The starting design was a helical minibinder of 90 residues, modelled against a winged helix-turn-helix transcriptional regulator from a Verrucomicrobiota bacterium.

Target: MNLLLNSDLTTRGLPKPTDPSSGCDLGCKEKLFGNLADRARLRILETLCEGAKTVEQVATATGLTLASVSVELERLVDCGCVRPKRTLHSLFYLLNTPRFLELEAVADEFLAASFKAPEMPRYD

Starting binder: MEEIIELIINLKREALRILKRAAEREGDDRIERPIFLLDILMMEAERKFEELRRGENEEETEREIIIDIMGFARLYDRARELLRRIRRNQ

Computed backbone of the complex, before any changes:
């Protein structure tokens, strides 16, 4: 299961943990982090950590317009970060994997350890 | 400006009806999600149009409707392109 990766890696299933710096692994990581390097997409993903949500619920939680949320959610579906779930009357979006919470936690640890320069407000 | 916005909303509503009819012929679940989103955006634009008719925050409401119309257009184009690809794979 490739949780934060897009379709380029789904064909293999289980990644090996030990390959250092292969060109394919680095390129896939670059794509993943590039897809995550967007404030609106990160806000949407963080909202989905609370559970599955409709477009309206995401818009309310993020303060983004329904139009913007709709476009970004479909982009997140295309890249594999989010999956849709239809019920009889509703369309929900949910994280493709719960491990996004772990990624956020590690990022927080990096920021806390690496950025001890408090005069710079860069904790986005 | 109100009359122009109403005309655009009516045209987009009809375009959505045509897209839905075309999508039903294909029976592919991949097109159903964009259509559902387009329905949501249409309802939101219609709700804001009613606010505009009441004169509530006219300038802000007009701007928001224009944003919704532009977002609808992007998702509509995406849905049409997806439908074309589905047809080619038939």

The binder's second helix made most of the interface. At one end, its Glu32, Arg33 and Phe36 lay against the target's strands, around Arg86 and Leu91. Further along, its Leu37, Leu41 and Glu44 met the target's helices at Val55 and from Leu66 to Glu74. Binder Arg33 formed a salt bridge with target Glu74, and binder Arg78, on the third helix, formed one with target Asp78.

All structures here were computed, and every binding outcome is a prediction from those models rather than a measurement. Each variant was built from, and compared with, the best design so far, called the reference. Mutations always refer to the binder.

## Variant 1: F36L and L75N

Binder Phe36 rested against target Ser90 and Leu91, while binder Leu75 grazed target Ser70 and Val71. With both replaced, predicted binding was far weaker. The complex could not be modelled reliably. Losing the ring or placing a polar amide near Val71 may have hurt, but the two effects could not be separated.

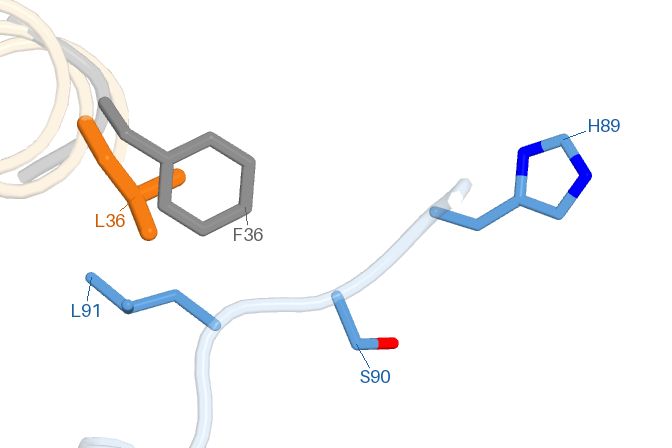
F36L overlaid on the earlier pose near target His89, Ser90 and Leu91, with the old side chain gray, the new one orange and target residues blue. Only one of the repeated predictions is pictured each time, with dashes for its possible hydrogen bonds; only those that persist from model to model count as bonds in the text.

## Variant 2: F36Y and I67S

Here binder Phe36 gained a hydroxyl, and binder Ile67, which brushed target Thr65 and Ala67, became serine. The variant ranked about level with the reference and was not kept. Tyr36 held on to target Leu91 but not Ser90, and Ser67 only skimmed target Ala67. Both sites seemed to tolerate some polarity.

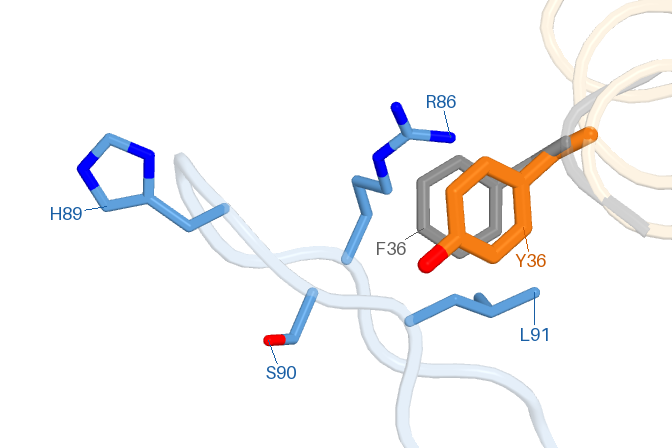
F36Y beside target Arg86, His89, Ser90 and Leu91.

## Variant 3: R33Y and I40H

Binder Arg33 lay against target Pro84, Leu91 and Tyr93 and paired with Glu74, whereas binder Ile40 hardly reached target Glu56 and Leu66. This variant scored far below the reference. No dependable pose emerged. Tyrosine cannot reproduce arginine's salt bridge, a plausible cause, although His40 may have contributed.

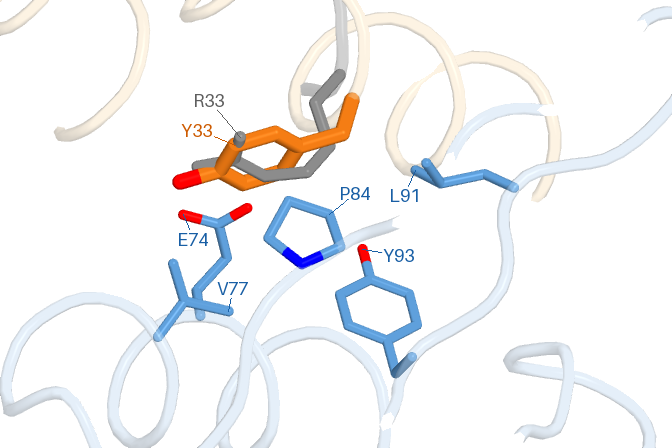
R33Y among target Glu74, Val77, Pro84, Leu91 and Tyr93.

## Variant 4: E32D and F36I

Binder Glu32, which touched target Arg86, was shortened, and binder Phe36 traded its ring beside target Ser90 and Leu91 for a branched chain. Predicted binding was stronger, and this became the reference. Asp32 formed a salt bridge with Arg86, while Ile36 nestled against Arg86 and Leu91. The compact pair probably suited the strand surface, even though binder Arg74 now sat near the like charge of target Arg75.

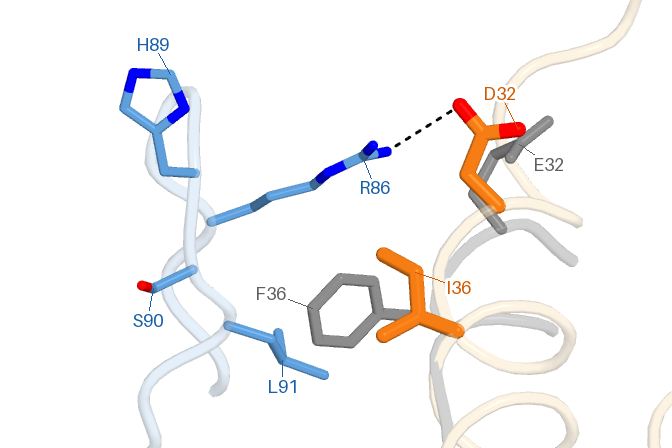
F36I and E32D with target Arg86, His89, Ser90 and Leu91.

## Variant 5: E44L and D68E

Binder Glu44 leaned on target Leu66, and binder Asp68 lay at the fringe of target Ala67. The variant was predicted to bind far more weakly. Leu44 still met Leu66, and Glu68 hydrogen-bonded to the backbone of Ala67. Despite some added packing on the second helix, binder Leu75 lost target Val71 and Glu74, and binder Arg78 lost a salt bridge to Glu74. Those third-helix losses may have outweighed the gains.

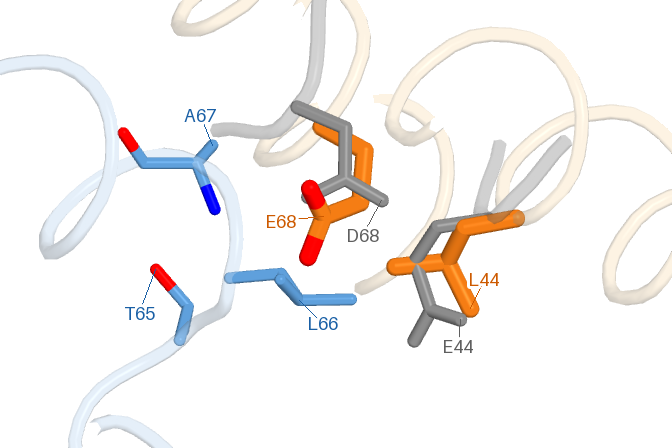
D68E and E44L near target Thr65, Leu66 and Ala67.

## Variant 6: I36F and D68Q

Binder Ile36, against target Arg86 and Leu91, reverted to phenylalanine, and binder Asp68, just touching target Ala67, became glutamine. The pair ranked lower. Phe36 added contact with target Ser90 and Gln68 bonded to the Ala67 backbone, but the salt bridge from binder Asp32 to Arg86 disappeared. The ring may have disturbed it, though neither longer side chain at 68 had appeared in an improved design either.

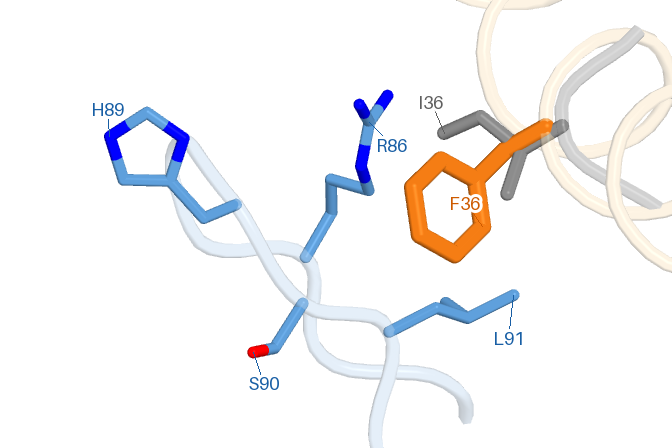
I36F beside target Arg86, His89, Ser90 and Leu91.

## Variant 7: L37F and L41F

Two central binder leucines were enlarged: Leu37, which contacted target Glu74 and Leu91, and Leu41, which contacted target Leu66 and Ala67. The result ranked far worse, and the model could not place the binder with confidence. Rigid rings probably needed more room than the target's helical face offered, at one position or both.

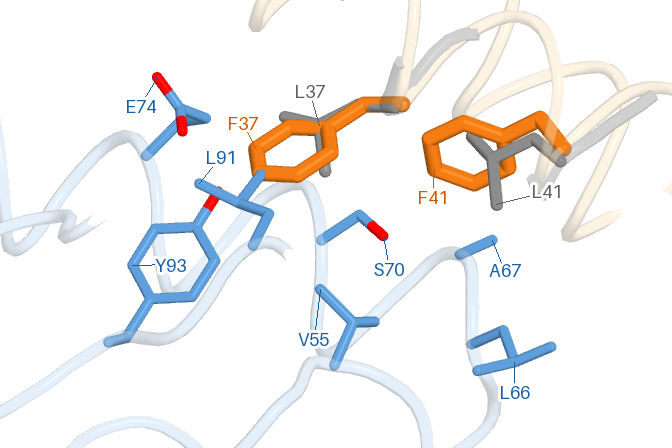
L37F and L41F overlaid on the earlier pose, with target Val55, Leu66, Ala67, Ser70, Glu74 and Leu91.

## Variant 8: L41K and I67V

Binder Leu41, on target Leu66 and Ala67, became lysine, while binder Ile67, at the edge of target Thr65 and Ala67, was trimmed to valine. Predicted binding was much weaker, with no trustworthy pose. Since position 67 had tolerated serine, the likelier cause was a charge pushed against a nonpolar patch.

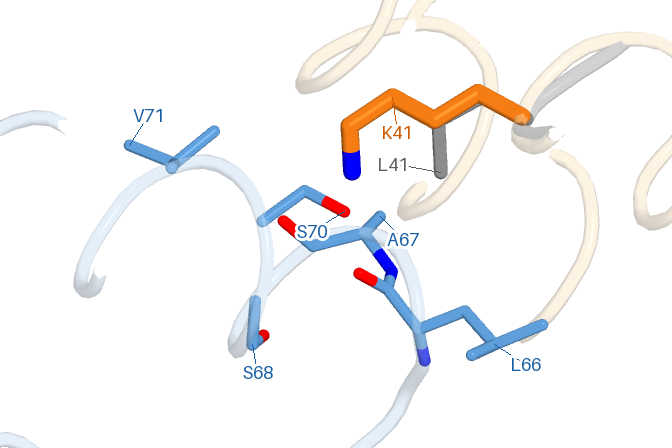
L41K overlaid on the earlier pose near target Leu66, Ala67, Ser70 and Val71.

## Variant 9: R17E and D32E

Binder Arg17, on the first helix, had no lasting target contact, and binder Asp32 was paired with target Arg86. With glutamate at both positions, the design scored below the reference. Glu17 stayed off the interface and Glu32 kept the salt bridge, but binder Arg78 lost its hold on target Glu74. A small shift in pose might explain this, though the contacts did not show which mutation was responsible.

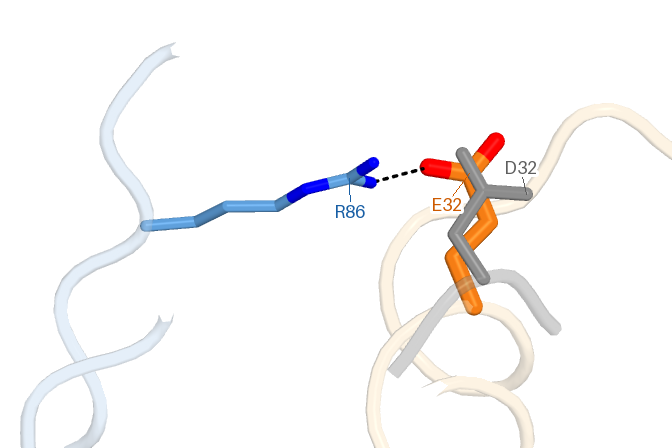
D32E beside target Arg86.

## Variant 10: L41F

This time the only mutation was at binder Leu41, the neighbor of target Leu66 and Ala67. The variant ranked far lower and gave no reliable complex. Phenylalanine here was therefore sufficient for a large loss, suggesting that shape mattered as well as hydrophobicity. Whether position 37 could accept a ring remained unknown.

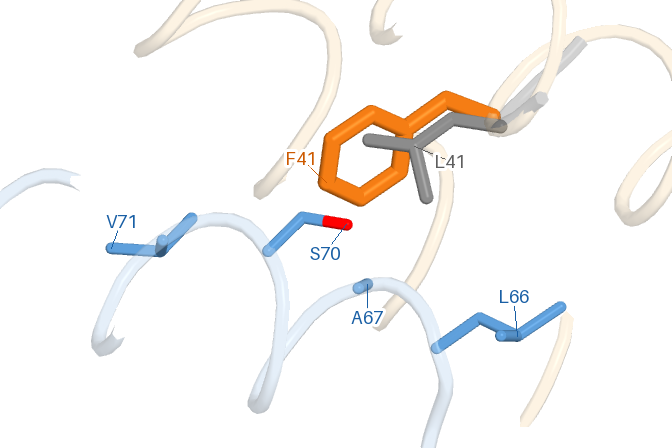
L41F overlaid on the earlier pose near target Leu66, Ala67, Ser70 and Val71.

## Variant 11: P34K

Binder Pro34 sat within the second helix and made no consistent contact with the target. With lysine there, the binder was predicted to bind more tightly, and the mutation was carried forward. Lys34 formed a salt bridge with target Glu74, and binder Leu37 settled against target Val55 and Ser70. Removing proline may also have steadied the helix. The gain came despite the loss of some third-helix packing and of the bridge from binder Asp32 to target Arg86.

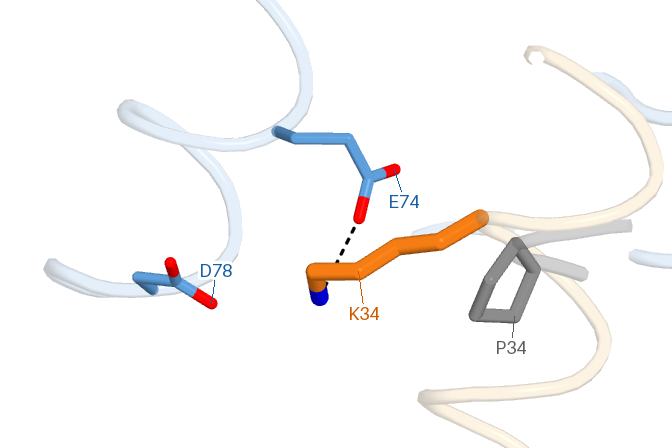
P34K near target Glu74 and Asp78.

## Variant 12: R33K and L41S

Binder Arg33, spanning target Glu74, Pro84, Leu91 and Tyr93, became lysine, and binder Leu41, against target Leu66 and Ala67, became serine. This pair scored far below the reference, and its placement was uncertain. Lysine kept the charge but lacked arginine's broad, flat tip, while serine gave up nonpolar bulk. Either could have caused the loss.

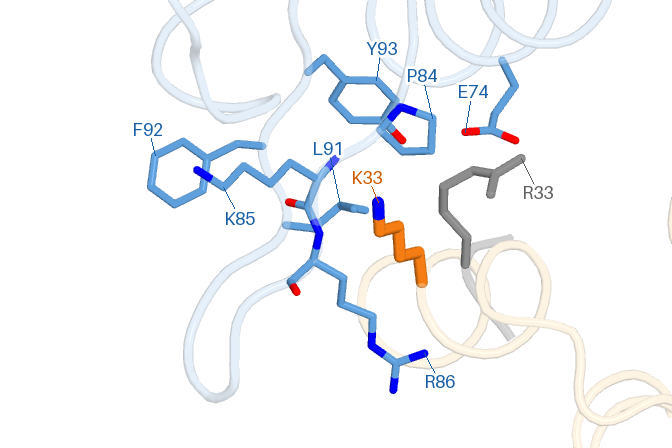
R33K overlaid on the earlier pose among target Glu74, Pro84, Arg86, Leu91 and Tyr93.

## Variant 13: K34P and L75V

Binder Lys34 and Leu75 both engaged target Glu74, the first by charge and the second by close contact. Replacing them made predicted binding far weaker. Pro34 had no stable partner, and Val75 only brushed target Ser70 and Val71. Undoing the lysine gain probably explained part of the drop, and the shorter valine may have added to it.

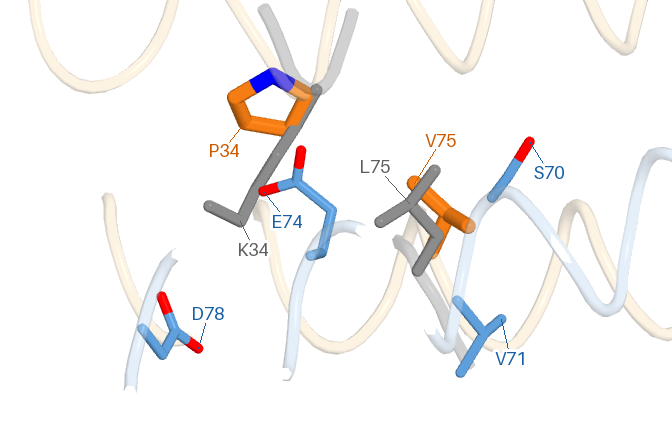
K34P and L75V with target Ser70, Val71, Glu74 and Asp78.

## Variant 14: L41Y

Binder Leu41, still resting on target Leu66 and Ala67, was changed to tyrosine alone. The variant ranked far worse, without a credible pose. As with phenylalanine, the ring was probably too bulky for this site, and a hydroxyl did not compensate.

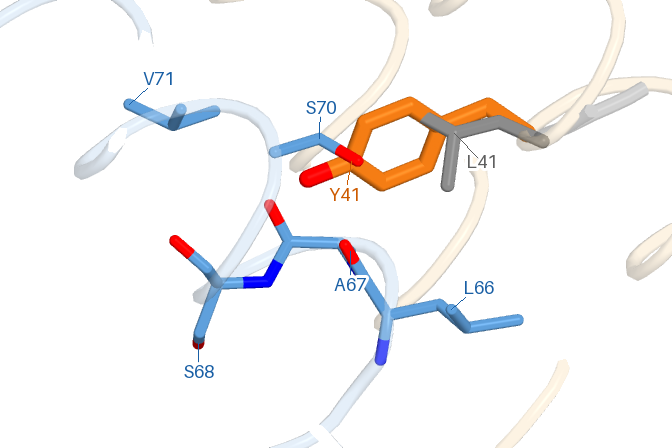
L41Y overlaid on the earlier pose near target Leu66, Ala67, Ser70 and Val71.

## Variant 15: I36W and I40F

Binder Ile36 touched target Arg86, and binder Ile40 sat loosely near target Val55, Glu56 and Leu66. With rings at both, the design was predicted to bind more weakly. Trp36 reached target Leu91 and Phe40 reached Leu66, but binder Arg33 lost target Tyr93, and binder Leu37 lost target Val55 and Ser70. The added bulk may have propped the helix away from established contacts.

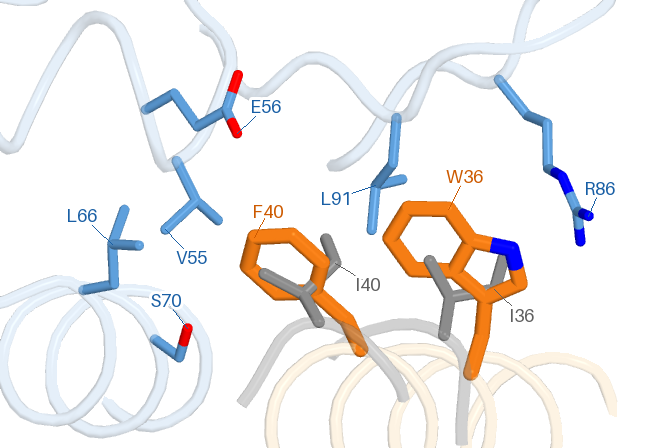
I40F and I36W with target Val55, Glu56, Leu66, Ser70, Arg86 and Leu91.

## Variant 16: I31V and I40K

Binder Ile31 had no regular target partner, and binder Ile40 made only glancing contact with target Val55, Glu56 and Leu66. The variant ranked higher and became the reference. Val31 remained off the interface, while Lys40 lay along Val55 and Glu56 and formed a salt bridge with the latter. Lysine was the likelier contributor, since its hydrocarbon stem and charged tip suit a nonpolar residue next to an acid.

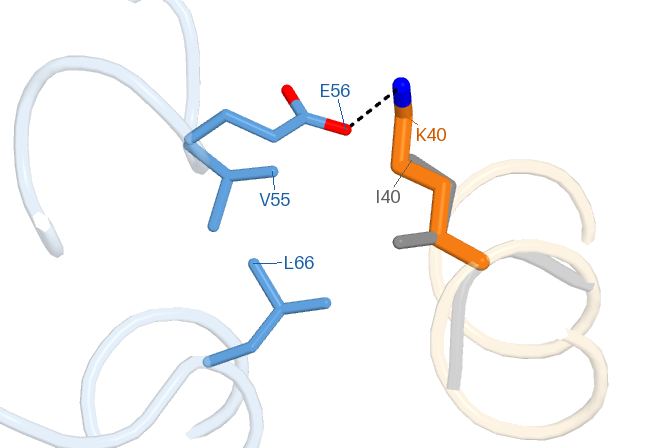
I40K beside target Val55, Glu56 and Leu66.

## Variant 17: I67E and G71A

On the third helix, binder Ile67 now rested on target Thr65, and binder Gly71 scarcely met target Ala67 and Val71. Predicted binding was stronger with the two mutations, and both were kept. Glu67 hydrogen-bonded to Thr65 and touched Ala67, which the new methyl of Ala71 also contacted. Binder Leu75 gained target Ser70, although binder Leu41 lost target Leu66. The hydrogen bond, the filled gap and alanine's preference for helices could each have helped.

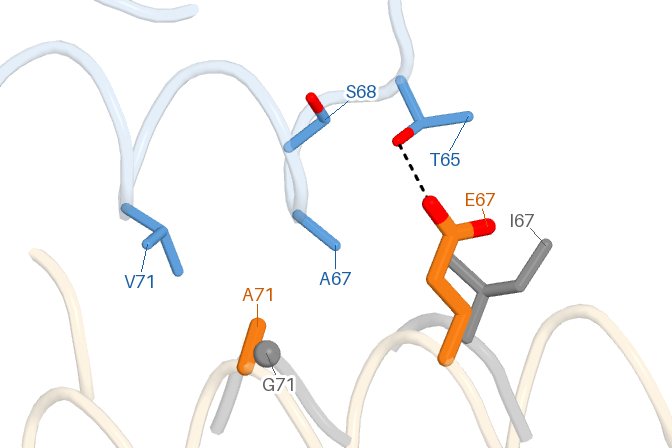
I67E and G71A with target Thr65, Ala67, Ser68 and Val71.

## Variant 18: E44D and R74E

Binder Glu44 contacted target Leu66, while binder Arg74 lay on target Val71, close to the positive charge of target Arg75. The variant ranked about the same, so the reference stood. Asp44 kept its contact, the binder's new Glu74 formed a salt bridge with Arg75, and binder Leu41 regained Leu66. The contacts did not explain why replacing a likely repulsion with an attraction brought no gain.

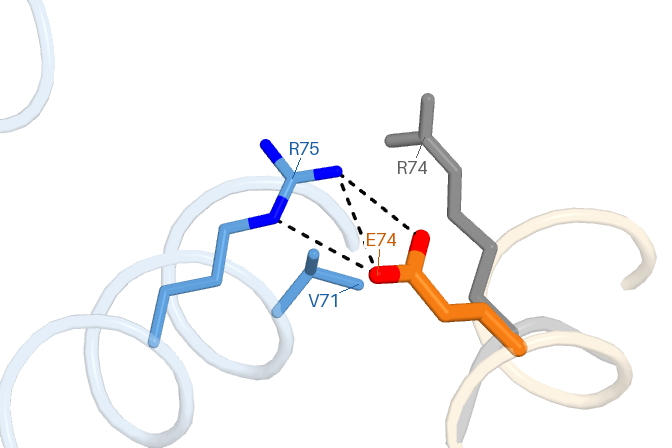
R74E beside target Val71 and Arg75.

## What the target wants

The best design was variant 17, carrying I31V, E32D, P34K, F36I, I40K, I67E and G71A. It ranked far higher than the start, and its interface was predicted with confidence.

Final binder: MEEIIELIINLKREALRILKRAAEREGDDRVDRKIILLDKLMMEAERKFEELRRGENEEETEREIIEDIMAFARLYDRARELLRRIRRNQ

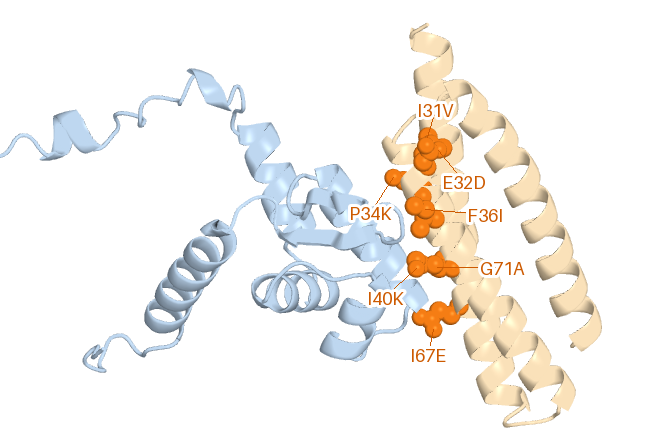
The final complex, with the target pale blue, the binder pale orange and side chains that differ from the start as orange spheres.

The predictions favored a second helix that presented positive charges to the target's acids. Binder Arg33 paired with target Glu74 while lying against Pro84, Leu91 and Tyr93. Binder Lys34 bridged to target Glu74 and Asp78, and binder Lys40 to target Glu56. Of these, only the benefit of Lys34 was isolated.

Between the charges, the models preferred medium aliphatic side chains: binder Ile36 against target Arg86, Leu37 against target Val55 and Glu74, and Leu41 against target Ala67. Aspartate at binder position 32 accompanied a gain, though its salt bridge did not persist. An acid of either length seemed acceptable at 44, beside target Leu66. On the third helix, the favored set was glutamate at 67 to bond with target Thr65, alanine at 71 against target Ala67, and leucine at 75 against target Ser70 and Glu74.

The predictions argued most clearly against aromatic rings at binder position 41 and proline at 34. Less directly, since the mutations came in pairs, they disfavored charged or small polar residues at 41, replacing Arg33 or Leu75, lengthening Asp68, and placing rings at both 36 and 40. A new hydrogen bond or salt bridge did not by itself ensure stronger predicted binding, so each mutation had to be judged across the whole interface.